# Fitting a nanobody to ribosomal protein bL9

This site on bacterial large ribosomal subunit protein bL9 posed a problem of mixed chemistry. Exposed hydrophobic side chains lay among lysines and glutamates on a long helix and nearby strands and loops, so a binder had to cover greasy patches without burying unpaired charges.

Target: MKVILTKDIKGTGKKGDVIEVRDGYGRNFLLPNGLAMPASEGNIKRFEHILKEFEKKKERLIKTAGDIKAKLEEITLNIKKKAGQDGKLFGSVTPQELSDLIKKETGIYIEKKKIRIEEPIKSTGLHTFSVNIEKGIIASVKLEVEKEA

Starting nanobody: QVQLQESGGGLVQAGGSLRLSCTTSGFPFYLYAFSWFRQAPGEEREFVGEIGSFSGDTRYADSVKGRFTISRDNAKNTFYLQMNSLKTEDTAVYYCARASYIYDGSLRYTYDPWGQGTQVTVSS

Predicted structure:
Amino acid sequence: MKVILTKDIKGTGKKGDVIEVRDGYGRNFLLPNGLAMPASEGNIKRFEHILKEFEKKKERLIKTAGDIKAKLEEITLNIKKKAGQDGKLFGSVTPQELSDLIKKETGIYIEKKKIRIEEPIKSTGLHTFSVNIEKGIIASVKLEVEKEA
Amino acid sequence: QVQLQESGGGLVQAGGSLRLSCTTSGFPFYLYAFSWFRQAPGEEREFVGEIGSFSGDTRYADSVKGRFTISRDNAKNTFYLQMNSLKTEDTAVYYCARASYIYDGSLRYTYDPWGQGTQVTVSS
């Protein structure tokens, strides 16, 4: 039988899933315990409408993420850091500093956990880092590190 | 039970083509979006592309755009990854996954379940 889960059930599925289960499991366990509802034609049709709304919202989120990627990739961020005569920084550039810099320069808030610095930024000059905006939407962002007087 | 199984992996020469299949069971296939991921040794799992449930719209990672195509066959509960113009950097274990939406004030999505994976090896 088909059911719509109303709660997460380990080994069976997640809240909101429309799944097929054995008739005995559905009728004698899931439905009586309020863990699912029947996937009647009317209930499925209402659920399909909700999923279409969510798919449209996802399309907008993906478009917005693409616009953010384009904006971040067409600029070069600048940060001034204390450095020695050889251009070595006394510390490294952190994800939090990059989050703050992106916000300052573009008005866009990027959580530091979405920022990846593949190679530590420990010298002056041009570097790149990654921003994982959404699944499959990763910006390669240019950073110029200048010596602070 | 809810299951996804990849097939069609193998060894292929650079510039060649390969088609992967993901066969599903235990749920109403047509209601869900599906994604392909890949993982090279020592690397994190990488998004490859996805196909929507109702729109049928697809999107792809930049590294595979124009070379890979995702399609679905609702009658067979199966979706596919057609890989063309393969490069050695496409060598990975490829996974299929069902996408599920969560809305709690903002839209989120998760991937569950995953397939077991199929190896694709591109030789030079």

All structures and binding effects here were a prediction model's presumably sensible estimates, and none was measured. Numbering ran sequentially along each chain rather than by an antibody scheme. Each step edited the baseline, meaning the best nanobody so far.

Step 1. Tyr32Arg + Tyr101Phe changed a CDR1 tyrosine that grazed target Asp17 and Val18 and a CDR3 tyrosine resting on target Phe54 and Lys58. Predicted binding was greatly reduced. No reliable pose emerged, and neither edit could be blamed alone.

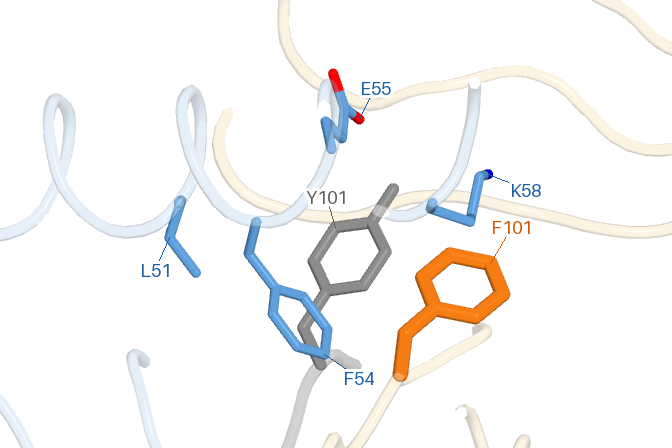
Tyr101Phe near target Leu51, Phe54, Glu55 and Lys58, with the old side chain gray, the new one orange and target residues blue. In every panel, a dashed line is a polar contact in that particular model; the text goes by what most predictions agree on, which may be fewer bonds.

Step 2. Tyr111Arg replaced a CDR3 ring that brushed target Lys135. The predicted effect was negative. The pose was uncertain, but arginine may have been repelled by that lysine.

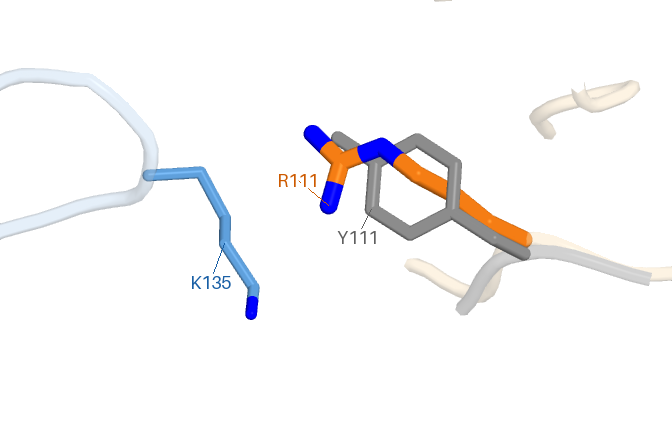
Tyr111Arg overlaid on the baseline pose beside target Lys135.

Step 3. Arg98Phe + Tyr109Phe altered CDR3, where Arg98 formed a salt bridge with target Asp17, and Tyr109 lay against target Lys58 and hydrogen-bonded to Glu134. The pair was computed to be strongly unfavorable. The binder could not be placed confidently, perhaps because phenylalanine could supply neither polar interaction.

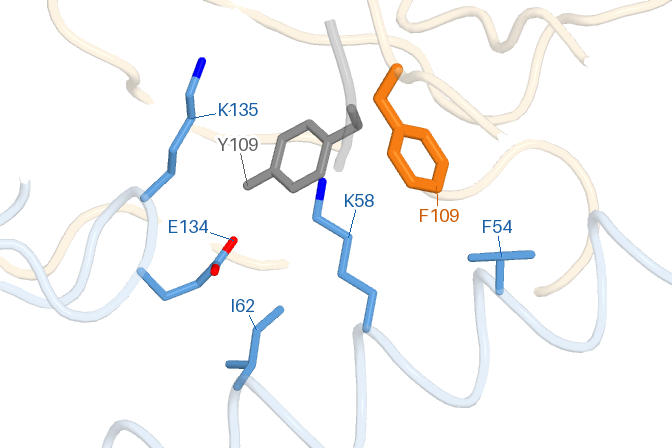
Tyr109Phe near target Lys58, Ile62 and Glu134.

Step 4. Asp57Asn + Tyr103Leu changed a CDR2 acid close to target Glu59 and a CDR3 ring on target Phe54. The pair was predicted to stabilize the complex and entered the baseline. Asn57 hydrogen-bonded to target Glu59, and Leu103 touched target Ile50 and Phe54. Target Lys58 lost its salt bridge to binder Glu50 but gained a bond to the backbone of binder Leu107. Relieved charge repulsion plausibly helped, although neither edit was tested alone.

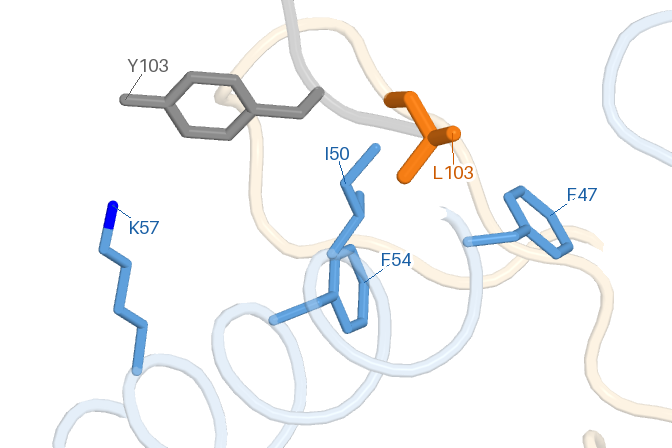
Tyr103Leu near target Phe47, Ile50, Phe54 and Lys57.

Step 5. Tyr101Arg replaced a CDR3 ring that now leaned on target Leu51 and Phe54. It was predicted to destabilize the complex severely. No dependable pose remained, and a charged side chain probably suited this hydrophobic patch poorly.

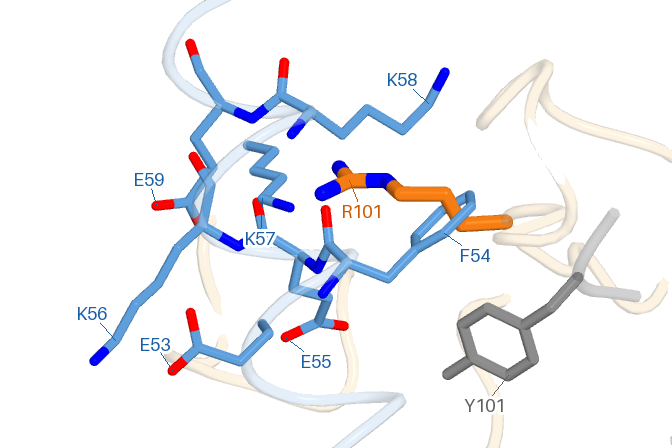
Tyr101Arg overlaid on the baseline pose near target Phe54, Glu55 and Lys58.

Step 6. Leu31Asn changed a CDR1 residue nestled among target Val18, Glu48 and Leu51. Predicted binding fell sharply. The binder adopted another pose, with Asn31 touching target Thr106 and bonding to the backbone of Glu105. Leucine had presumably anchored the original pose between strand and helix.

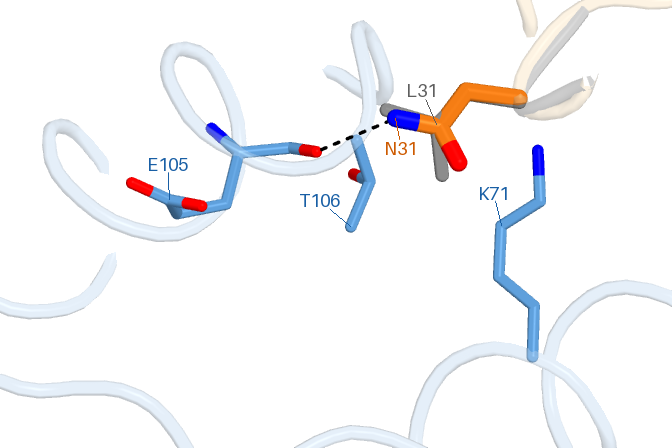
Leu31Asn near target Lys71, Glu105 and Thr106, with the baseline binder overlaid on the variant's pose.

Step 7. Phe54Val + Tyr101Arg combined the edit from step 5 with one in CDR2, where binder Phe54 covered target Glu48, Leu51 and Lys52 and bonded through its backbone to Glu55. The predicted effect was strongly negative. The pose was unresolved, and since Arg101 alone had been very costly, valine's role remained unclear.

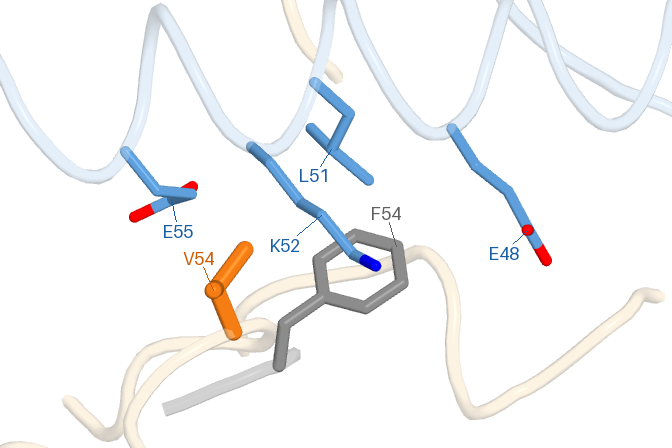
Phe54Val near target Glu48, Leu51, Lys52 and Glu55.

Step 8. Leu31Phe + Ser53Asp altered the leucine between target Val18 and Leu51 and a CDR2 serine hydrogen-bonded to target Glu55. This was computed to be highly unfavorable. With no trustworthy pose, crowding by the ring and repulsion between the acids were both possible explanations.

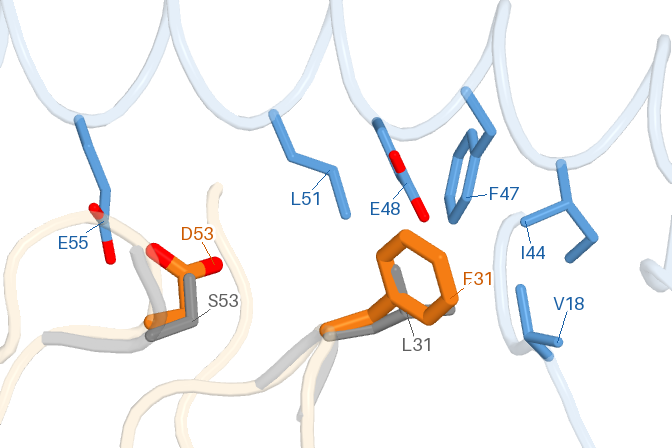
Leu31Phe + Ser53Asp overlaid on the baseline pose near target Val18, Leu51 and Glu55.

Step 9. Ser55Lys + Ile102Phe changed a CDR2 serine bonded to target Glu55 and Glu59 and a CDR3 residue skimming target Phe54. Predicted binding was essentially unchanged, so the baseline stayed. Lys55 found no stable partner despite the nearby acids, and Phe102 remained peripheral. New contacts from binder Leu31 and Leu103 to target Phe47 may have offset lost hydrogen bonds.

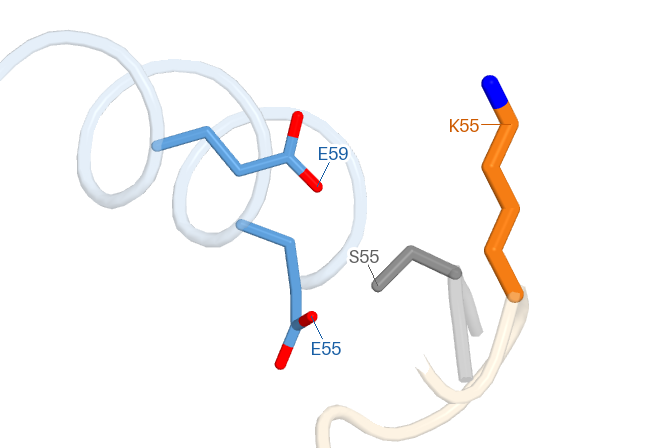
Ser55Lys near target Glu55 and Glu59.

Step 10. Tyr101Ile + Tyr111Asp replaced two CDR3 rings, the first against target Leu51 and Phe54, the second against target Lys135. The pair was predicted to destabilize the complex greatly. No clear pose formed, and lost ring surface may have outweighed any attraction between aspartate and lysine.

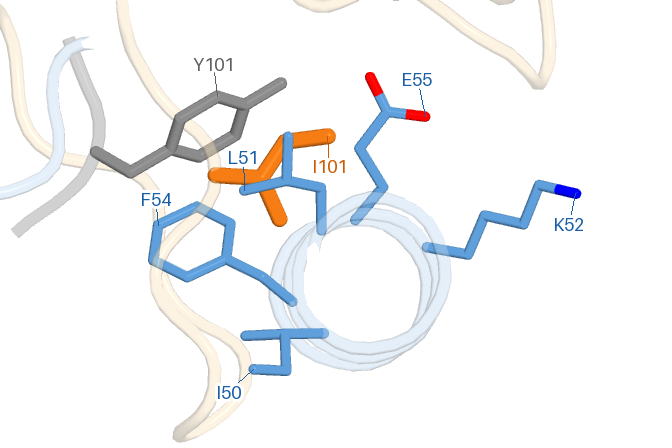
Tyr101Ile overlaid on the baseline pose near target Leu51, Phe54 and Glu55.

Step 11. Phe54Asp exchanged the CDR2 ring lying across target Glu48, Leu51 and Lys52. The predicted effect was large and negative. The placement was unreliable, but the edit likely traded hydrophobic contact for repulsion from target Glu48 and Glu55.

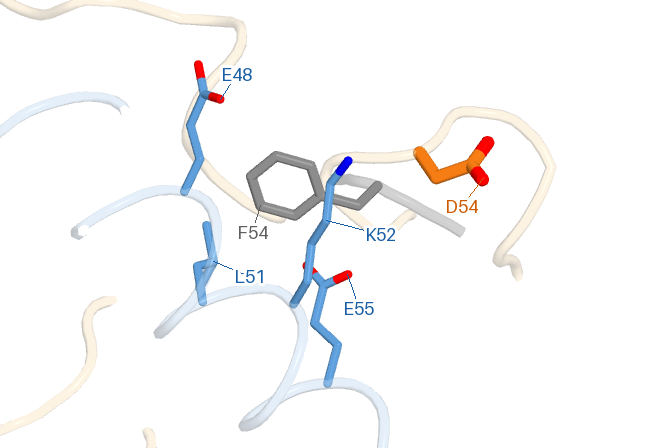
Phe54Asp near target Glu48, Leu51, Lys52 and Glu55.

Step 12. Tyr32Asn + Tyr109Trp changed one tyrosine bonded to the backbone of target Val18 and another touching target Phe54 and Lys58. The computed effect was about neutral, and neither edit was kept. Asn32 had no lasting contact, whereas Trp109 met target Lys58 and Ile62. Binder Glu50 regained its salt bridge to target Lys58, so gains and losses perhaps cancelled.

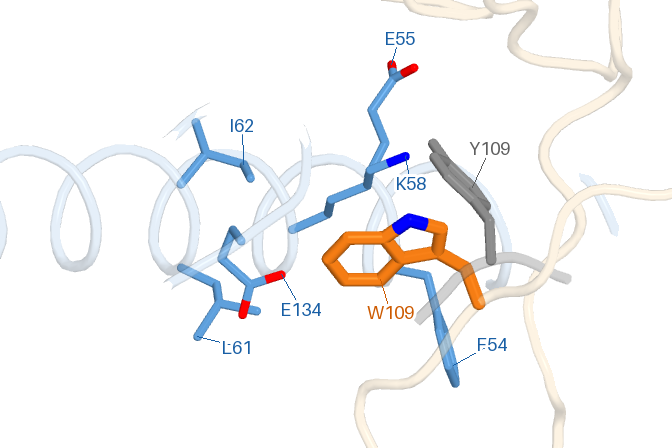
Tyr109Trp near target Phe54, Lys58 and Ile62.

Step 13. Phe54Tyr + Ser55Tyr altered the CDR2 ring on target Glu48, Leu51 and Lys52 and the serine bonded to target Glu55 and Glu59. Predicted binding was reduced. Both tyrosines touched target Lys52 and kept their backbone bonds to Glu55, and Tyr55 reached target Lys56. However, the pair no longer engaged target Glu48, Leu51 or Glu59, which probably explained the cost.

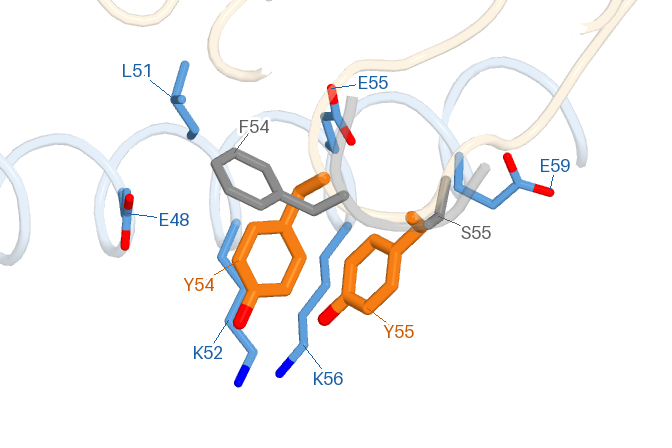
Phe54Tyr + Ser55Tyr near target Leu51, Lys52, Glu55, Lys56 and Glu59.

Step 14. Phe27Arg replaced a CDR1 ring resting on target Ile19. It was computed to be unfavorable. Arg27 still reached that isoleucine but was presumably a poorer hydrophobic partner, and a new salt bridge from binder Glu44 to target Arg116 did not compensate.

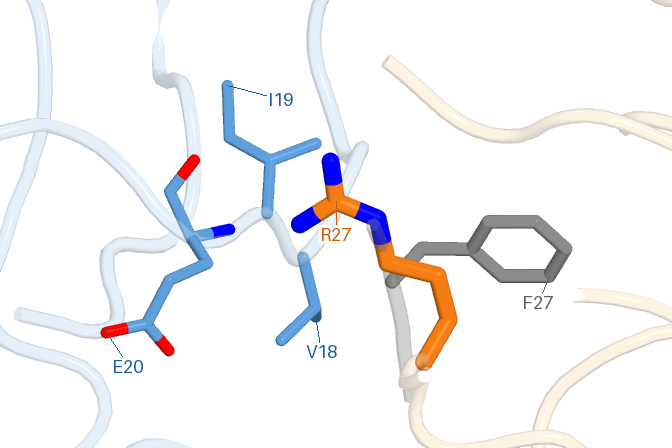
Phe27Arg near target Val18, Ile19 and Glu20.

Step 15. Arg98Lys + Tyr101Phe changed the CDR3 partner of target Asp17 and the ring on target Leu51 and Phe54. Predicted binding improved, and both edits joined the baseline. Lys98 preserved the salt bridge, while Phe101 lay against target Phe54, Glu55 and Lys58. Keeping both charge and ring may have allowed a better fit, though credit could not be divided. The result also made Tyr32Arg the likelier problem in step 1.

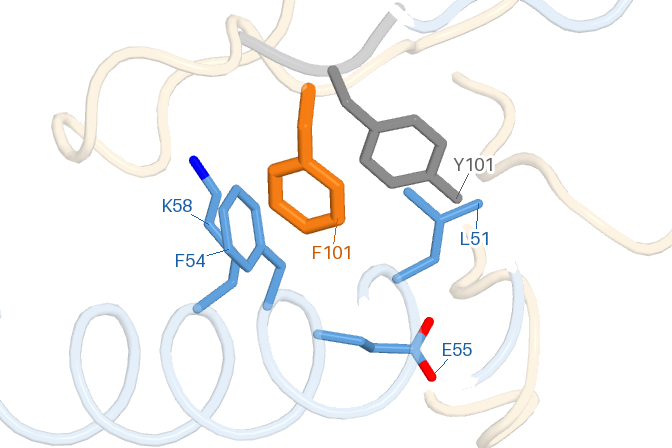
Tyr101Phe near target Leu51, Phe54, Glu55 and Lys58.

Step 16. Pro28Ser replaced a CDR1 proline touching target Lys2 and Val18. The predicted effect was positive, and the edit was kept. Ser28 stayed against target Val18 and formed a backbone-to-backbone hydrogen bond with it, while binder Tyr32 gained a bond to the backbone of target Gly16. Proline lacks an amide hydrogen, so serine probably let the loop pair with the target strand.

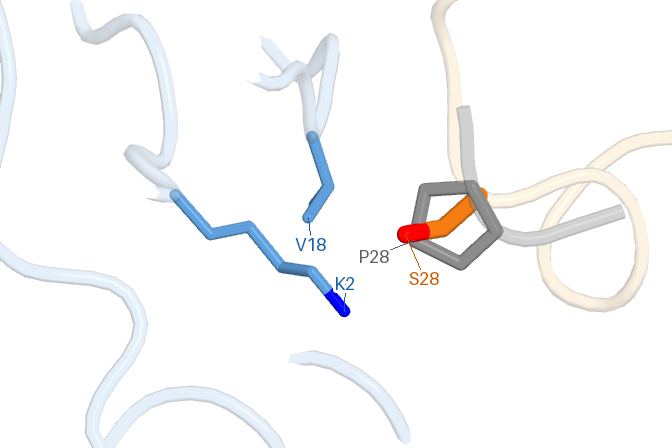
Pro28Ser near target Lys2 and Val18.

The best design carried Pro28Ser + Asp57Asn + Arg98Lys + Tyr101Phe + Tyr103Leu. Its predicted binding was greatly improved over the start, and its interface was modelled with confidence.

Final nanobody: QVQLQESGGGLVQAGGSLRLSCTTSGFSFYLYAFSWFRQAPGEEREFVGEIGSFSGNTRYADSVKGRFTISRDNAKNTFYLQMNSLKTEDTAVYYCAKASFILDGSLRYTYDPWGQGTQVTVSS

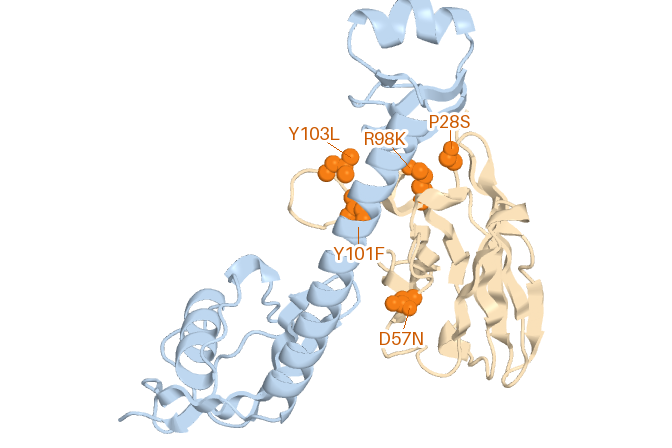
The final complex, with the target pale blue, the binder pale orange and side chains that differ from the start as orange spheres.

Overall, the predictions favored hydrophobic cover for the target helix: leucine at binder position 31, phenylalanine at 54 and 101, and leucines at 103 and 107 around target Phe54. Beside this core, they favored small neutral hydrogen-bonding residues at 53, 55 and 57, facing target Glu55 and Glu59. They also favored a free backbone amide at 28, a positive charge at 98 for target Asp17, and rings at 109 and 111 along target lysines. They argued against acids near the target's glutamates and against replacing the hydrophobic side chains at 27, 31, 54, 101 or 111 with charged or strongly polar ones.